The target is a cupin domain protein from Eubacteriales, possibly one domain of a longer chain. Its site combines hydrophobic and charged strand residues with neighbouring loops, including the N-terminal segment.

Target sequence: MNLNNNDIIKVANIDNIDEGKEIIAMNKKFKTICFVFDVGKGLPNHTHNGYASVLVYDGSVSLEFVNGEKYELNKGDFMPFDARIEHNVIARSKSKVLVTISESLAE

The starting binder is an antibody Fv: VH: QVQLQESGPGLVKPSETLSLTCAVSGYSISSFNGRGWIRQPPGKGLEWIGSIFNDGRTYYNPSLKSRVTISVDTSKNQFSLKLSSVTAADTAVYYCAGENFIEDSFDNWGQGTLVTVSS VL: QSVLTQPPSVSAAPGQKVTISCSGSSSDFGRVVVSWYQQLPGTAPKRLIYDNFRRASGIPDRFSGSKSGTSATLGITGLQTGDEADYYCGTWYGSDYYVFGGGTKLEIK

This is the structural model for those sequences.
């Protein structure tokens, strides 16, 4: 058990997150954020230094990279990707998504 | 390198509207999650004024909410502040700042511009 | 009456260490993350720490952050005269508005 008070180590119930965003996990290695997006909203083009994943908890999103690759994700879909490549995440319907951002696992 | 620069009149008369623009270079303002305005009266602490997010939602300091409008002009890569009905208490250095999607903090700040409210 | 309470000042000698506290209400503070900003005299604030403990790019590791219960702490070791500045904690409070602490003046004596 990790007793470090800097981390967020508690049970989160995604069904109870109704709008905006909530950080549901945070530690030295990764951070998970739950986002709630209305249709047409989302994360515009950006980068982050590290690898990431998107899990569509509810709804549907598109994930588009600057190289033109585009992925349509539906409820239950999980997609890992290199967040250093410029990308966006846009809701095709009202959606809840979990985004995890991780730093290097090499130590 | 990302740079933010405030501009606007340095002197505003009481009861008028303070109007400032933040010009962003080296980065698209759409790549910030939030665009905020913070002020600091001379010799005092930082006071957040408000922020506007990419989804169009705006959030304002409750003590200023009735007097504040923040807007974005993406075609000019700028965002702006309007603060109405100013008094001497609104004299401060005004900063614009951006926050990214992940870190929930103001990671890029302008240099600040002093606005004096005086007759 | 800031939601986030900081001591008005702290002081220490060069080479020593100092901590600066930032306290909030018990129920909401446990769910937020705290950032720390340094404001050198006559300059804009600069972010030091985000996500309670994570250093911003280019910040030396003698700056550290932690959060426990209703209190967040900025730690500075190996104090240098150039560290004399005002330090602010900040957070999105209740997901609705951003708040800064009142600020702490660090004096190097």
């Amino acid at each position: 058990m990790n007793l470090n008070n800097n981390d967020i180590i508690k049970v989160a119930n995604i069904d109870n997150i109704d709008e905006g965003k909530e950080i549901i996990a945070m530690n030295k290695k990764f951070k998970t954020i739950c986002f709630v997006f209305d249709v047409g909203k989302g994360l515009p083009n950006h980068t982050h230094n590290g690898y990431a994943s998107v899990l569509v908890y509810d709804g549907s999103v598109s994930l588009e990279f600057v190289n033109g690759e585009k992925y349509e994700l539906n409820k239950g879909d999980f997609m890992p990707f290199d967040a250093r490549i410029e990308h966006n995440v846009i809701a095709r319907s009202k959606s809840k998504v979990l985004v995890t951002i991780s730093e290097s696992l090499a130590e | 390198q990302v740079q933010l620069q405030e501009s606007g009149p340095g002197l505003v008369k009481p009861s008028e509207t303070l109007s400032l623009t933040c010009a962003v270079s080296g980065y698209s303002i759409s790549s910030f999650n939030g665009r905020g305005w913070i002020r600091q009266p001379p010799g005092k602490g930082l006071e957040w004024i408000g922020s506007i997010f990419n989804d169009g939602r705006t959030y304002y300091n409750p003590s200023l909410k009735s007097r504040v409008t923040i807007s974005v002009d993406t075609s000019k890569n700028q965002f702006s502040l309007k603060l109405s009905s100013v008094t001497a208490a609104d004299t401060a250095v005004y900063y614009c700042a951006g926050e990214n999607f992940i870190e929930d903090s103001f990671d890029n700040w302008g240099q600040g511009t002093l606005v004096t409210v005086s007759s | 009456q800031s939601v986030l309470t900081q001591p008005p000042s702290v002081s220490a000698a060069p080479g020593q260490k100092v901590t600066i506290s930032c306290s909030g209400s018990s129920s909401d503070f446990g769910r937020v993350v705290v950032s720390w900003y340094q404001q050198l005299p006559g300059t804009a604030p600069k972010r030091l720490i985000y996500d309670n403990f994570r250093r911003a790019s280019g910040i030396p590791d003698r700056f550290s952050g932690s959060k426990s219960g209703t209190s967040a702490t900025l730690g500075i070791t190996g104090l240098q005269t150039g560290d004399e500045a005002d330090y602010y904690c900040g957070t999105w409070y209740g997901s609705d508005y951003y708040v800064f602490g009142g600020g702490t003046k660090l004096e190097i004596k």

Heavy and light chain residues are prefixed H: and L:, target residues are unprefixed, and numbering is sequential along each chain. All structures and binding outcomes here are computed predictions, not measurements. Each mutant is built on and compared with the best design so far, the incumbent.

## Mutant 1

L:D96K reverses a CDR-L3 charge that has no stable target contact. The mutant seems, in prediction, to bind far more strongly, and becomes the incumbent. The lysine also makes no lasting contact, so the gain has no direct explanation. Elsewhere, L:N52 and L:K67 gain hydrogen bonds to the N6 and N5 backbones, while L:S68 releases N5.

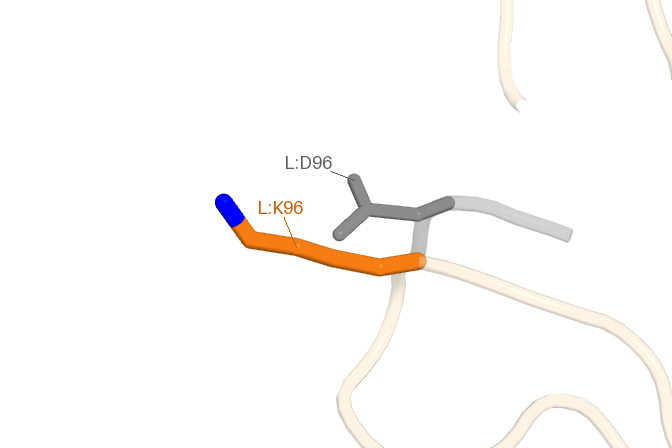
L:D96K, with no target residue near enough to draw; close-ups show old side chains gray, new ones orange and target residues blue. In every panel, a dashed line is a polar contact in that particular model; the text counts only contacts that most of the models share.

## Mutant 2

H:N54S/L:R54P replaces an asparagine grazing G42 and P44, and an arginine that hydrogen-bonds to the N27 backbone and pairs with E103. The model reports greatly impaired binding. Serine only brushes K41, and proline makes no stable contact. Losing the arginine's polar links is the likelier cause, though neither swap is isolated.

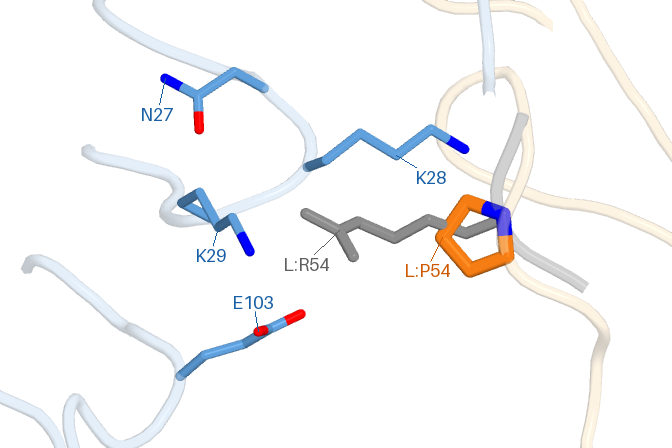
L:R54P with N27, K28, K29 and E103.

## Mutant 3

H:R35L/L:R31Y removes two arginines, the first away from the target, the second paired with E22 but close to K10. By the model's reckoning this is a stronger binder, and both swaps are kept. Tyrosine skims I8, I9 and K10, leucine makes no contact, and H:F101 gains packing on F35. Relieving repulsion from K10 may contribute.

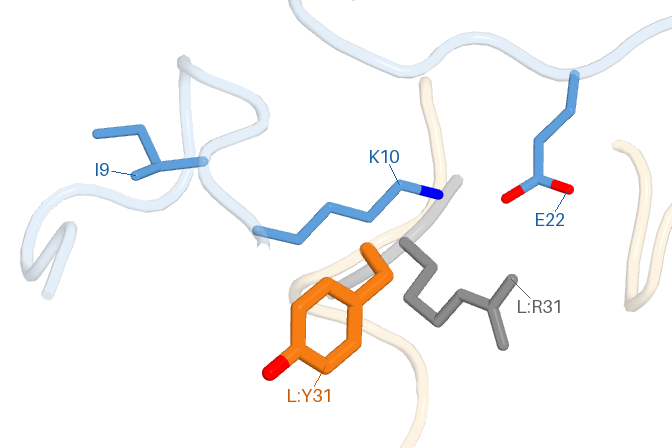
L:R31Y with I9, K10 and E22.

## Mutant 4

L:V33P alters a CDR-L1 valine resting against I8 and I23. It is predicted to leave a poorer binder. Proline keeps I23 but trades I8 for M26; its constrained ring may fit this hydrophobic patch less well.

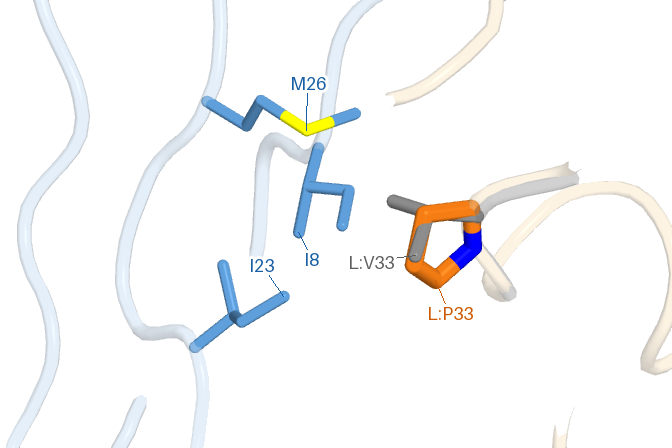
L:V33P with I8, I23 and M26.

## Mutant 5

H:S31R/H:F101M/L:G30M/L:D51H spans four loops. H:S31 meets P44, and L:G30 grazes N5 and D7; H:F101 lies against F35, F37, L43 and P44, while L:D51 contacts M26 and pairs with K31. Calculations indicate that the swaps strongly disfavor complex formation. No reliable pose emerges, so blaming the lost ring or salt bridge remains conjecture.

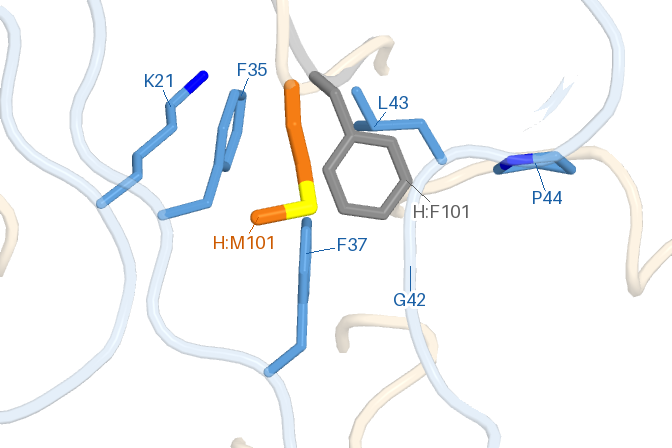
H:F101M with K21, F35, F37, L43 and P44.

## Mutant 6

H:N54P/H:D55T/H:Y59L changes CDR-H2 residues that lightly touch K41, G20 and E19, respectively. Predicted binding appears much weaker than the incumbent's. Threonine settles against K41, but leucine loses E19, as does H:R57, and H:S31 leaves P44. The loop may have been reshaped.

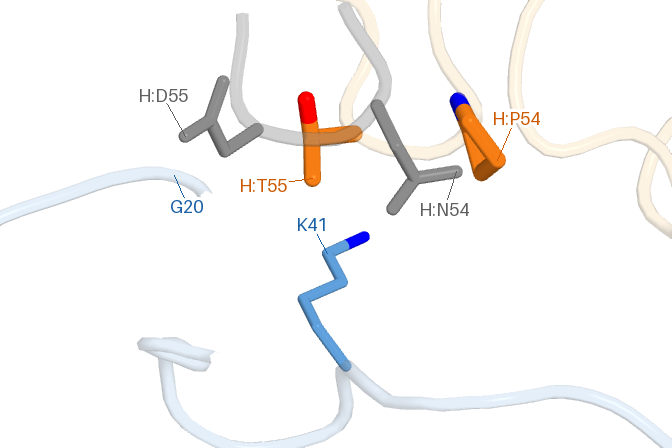
H:D55T and H:N54P with G20 and K41.

## Mutant 7

H:S31N/H:F32Y replaces a CDR-H1 serine lying against P44 and a phenylalanine without stable contacts. The model reports essentially unaltered binding, and the incumbent stays. Asparagine keeps P44 and tyrosine adds no contact, suggesting a tolerant edge.

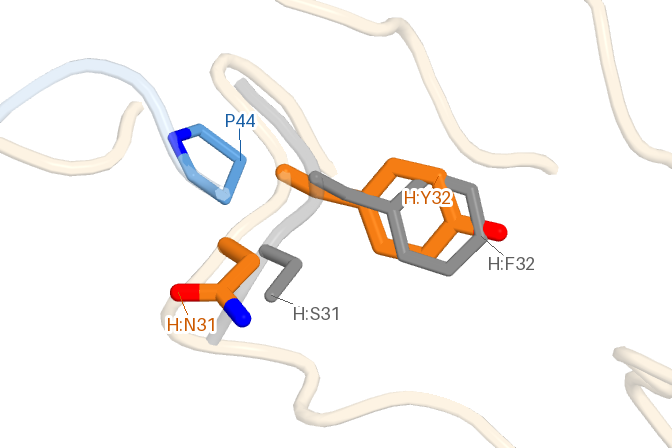
H:S31N and H:F32Y with P44.

## Mutant 8

L:F53Y adds a hydroxyl to a CDR-L2 ring contacting N6, M26, N27 and K28. By the model's reckoning it binds about as well, and is not retained. Tyrosine hydrogen-bonds to the N27 and K28 backbones but loses packing against M26 and N27, plausibly an even trade.

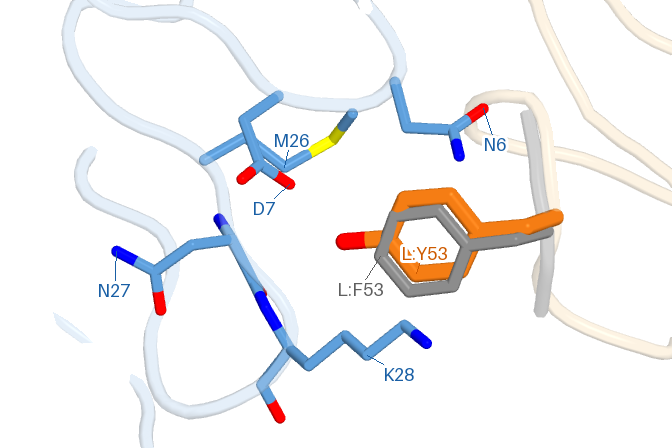
L:F53Y with N6, M26, N27 and K28.

## Mutant 9

H:N54D/H:R57Y/H:F101Y changes residues beside K41, against E19 and on the F35 hydrophobic patch, respectively. The swaps are predicted to yield a poorer binder. The new CDR-H2 residues make only glancing contacts, and H:Y101 keeps L43 but loses F35, F37 and P44. A hydroxyl may suit that nonpolar surface poorly.

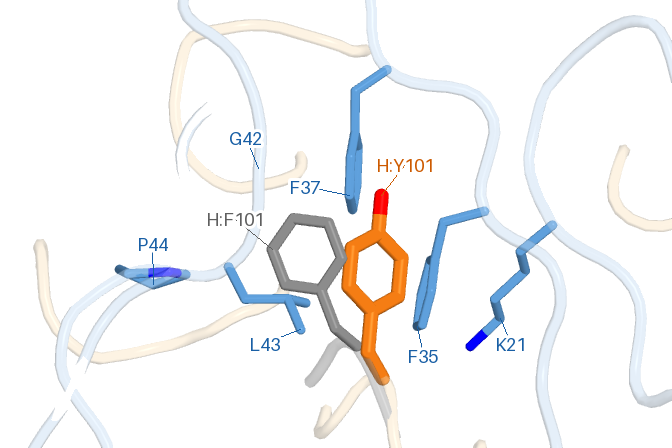
H:F101Y with F35, F37, L43 and P44.

## Mutant 10

L:D51F replaces the CDR-L2 aspartate that contacts M26 and forms a salt bridge with K31. Calculations indicate that it strongly disfavors complex formation. The model cannot place the binder with confidence. This lone swap suggests that K31 needs a compact, negative partner, which a bulky neutral ring cannot supply.

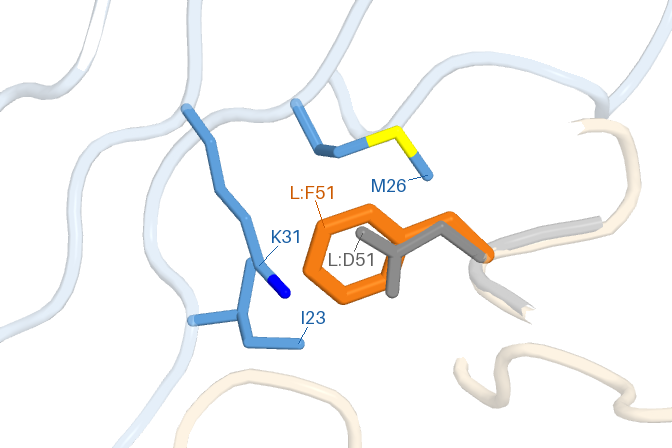
L:D51F overlaid on the incumbent's pose, with I23, M26 and K31.

## Mutant 11

H:F101I/H:D104R/L:Y31L alters the ring on the F35 patch, an aspartate paired with K21, and the tyrosine skimming I8 to K10. In prediction, the mutant seems to bind far less strongly. Isoleucine loses F37, P44 and the backbone hydrogen bond to K21, arginine brings positive charge against K21, and leucine only grazes I8. Repulsion and poorer packing probably combine.

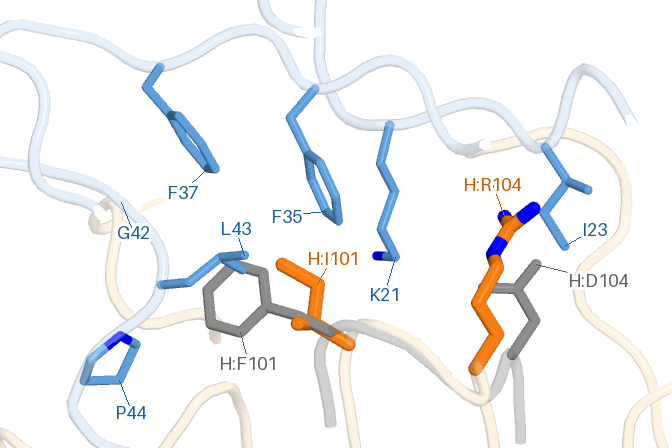
H:F101I and H:D104R with K21, I23, F35 and L43.

## Mutant 12

In H:Y59I/L:G30R/L:N52R, the original tyrosine brushes E19, the glycine grazes N5 and D7, and the asparagine hydrogen-bonds to the N5 and N6 backbones. The model reports severely impaired binding. L:R52 extends to D7, I8 and M26, but the other two positions lose contact, and L:K67 loses its backbone pairing with N6. The long arginine may displace the target's N-terminal segment.

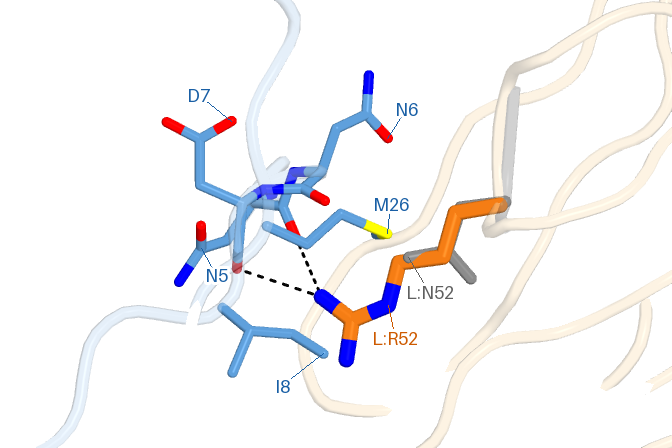
L:N52R with N5, N6, D7, I8 and M26.

## Mutant 13

H:Y59W/L:Y31F exchanges two tyrosines, lightly touching E19 and the I8 to K10 stretch, respectively. By the model's reckoning this is a weaker binder. Tryptophan makes no stable contact, while phenylalanine rests on K10 and H:R57 gains a salt bridge with E19. These contacts do not explain the decline.

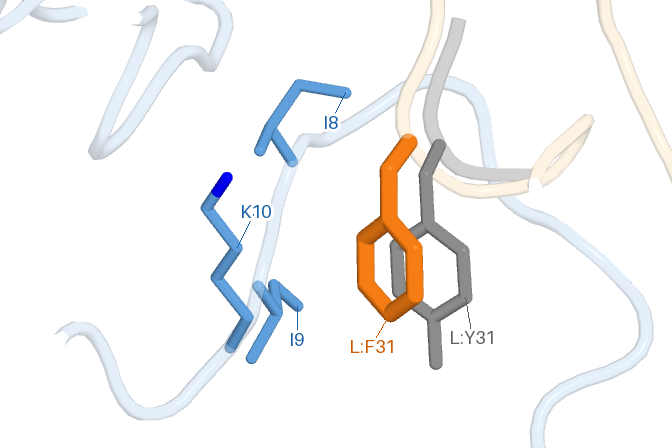
L:Y31F with I8, I9 and K10.

## Mutant 14

H:N33Y/H:I102F/H:D104P replaces an asparagine grazing K21, an isoleucine against I33 and I101, and the aspartate paired with K21. The swaps are predicted to make a better binder, and all are carried forward. Tyrosine lies along G20 and K21, hydrogen-bonding to the latter's backbone. Phenylalanine additionally reaches F35, L43, H46 and V99, proline meets I23, and H:E99 takes over the K21 salt bridge. Fuller hydrophobic packing with charge pairing preserved probably helps, though no single swap can be credited.

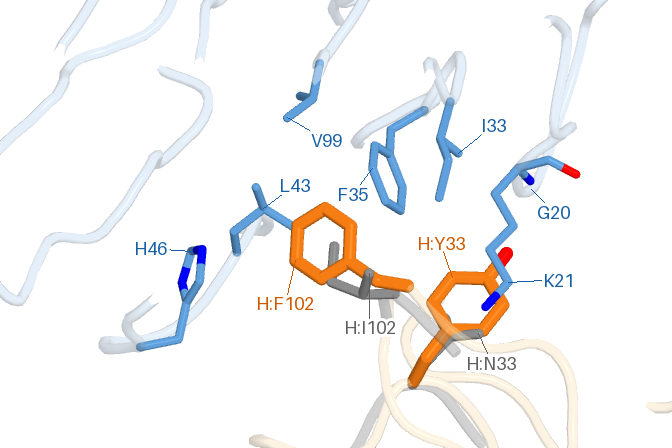
H:I102F and H:N33Y with G20, K21, I33, F35, L43, H46 and V99.

## Mutant 15

In H:S31G/H:N54S/H:N100P/L:S95K, the original heavy chain residues respectively meet P44, graze K41 and make a backbone hydrogen bond to K21; L:S95 has no stable contact. Calculations indicate that the swaps favor complex formation, giving a new incumbent. Lysine pairs with E22 and hydrogen-bonds to the E19 backbone, proline preserves the K21 bond, and glycine and serine touch only lightly. The new charge pair and a stiffer CDR-H3 may both contribute.

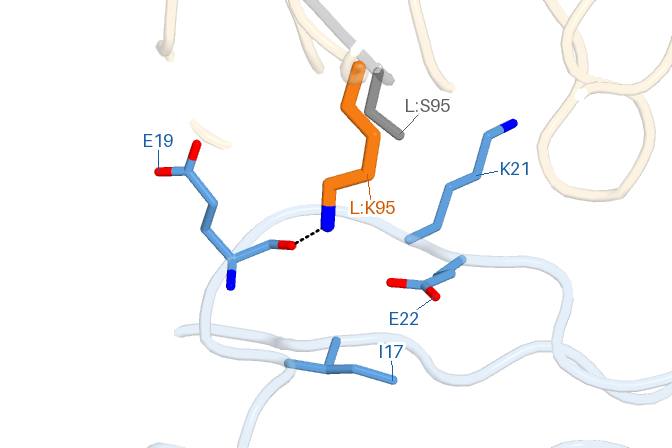
L:S95K with I17, E19, K21 and E22.

## Mutant 16

H:S54T/H:F101G/L:N52T/L:R54Y changes a serine near K41, the ring against F35, L43 and P44, and two residues hydrogen-bonded to the N6 and N27 backbones. Modelled binding appears far weaker than the incumbent's. No dependable pose is found; stripping the ring from its patch is a plausible but unisolated cause.

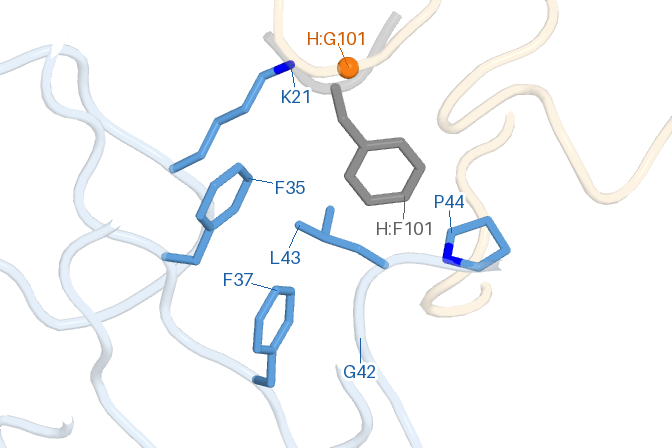
H:F101G with K21, F35, L43 and P44.

## The resulting design

Mutant 15 is the overall best, predicted to bind far better than the start. It carries H:S31G/H:N33Y/H:R35L/H:N54S/H:N100P/H:I102F/H:D104P and L:R31Y/L:S95K/L:D96K.

Its sequence is: VH: QVQLQESGPGLVKPSETLSLTCAVSGYSISGFYGLGWIRQPPGKGLEWIGSIFSDGRTYYNPSLKSRVTISVDTSKNQFSLKLSSVTAADTAVYYCAGEPFFEPSFDNWGQGTLVTVSS VL: QSVLTQPPSVSAAPGQKVTISCSGSSSDFGYVVVSWYQQLPGTAPKRLIYDNFRRASGIPDRFSGSKSGTSATLGITGLQTGDEADYYCGTWYGKKYYVFGGGTKLEIK

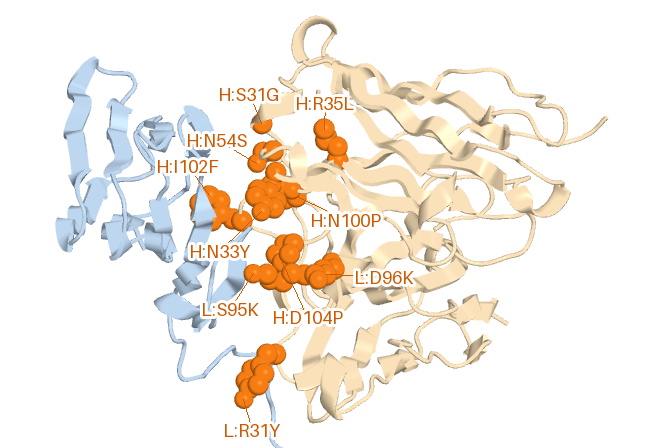
The whole complex, with the target pale blue, the binder pale orange and side chains differing from the start as orange spheres.

The predictions favor a hydrophobic CDR-H3 core, with phenylalanines at H:101 and H:102 covering the surface around I33, F35 and L43, and compact nonpolar residues, L:V33 and H:P104, against I23. Around it they favor complementary charges: L:D51 for K31, H:E99 for K21 and L:K95 for E22. Hydrogen bonds complete the interface, from H:Y33 to K21, from L:R54 to N27, and from L:N52 and framework residues L:K67 to L:G69 to the N-terminal segment. Lysine is also preferred over aspartate at L:96, despite lacking direct contact.

Single swaps argue against a bulky neutral ring at L:51 and proline at L:33. With less certainty, combined swaps argue against replacing H:F101, L:N52 or L:R54, and against positive charge beside K21 or K10.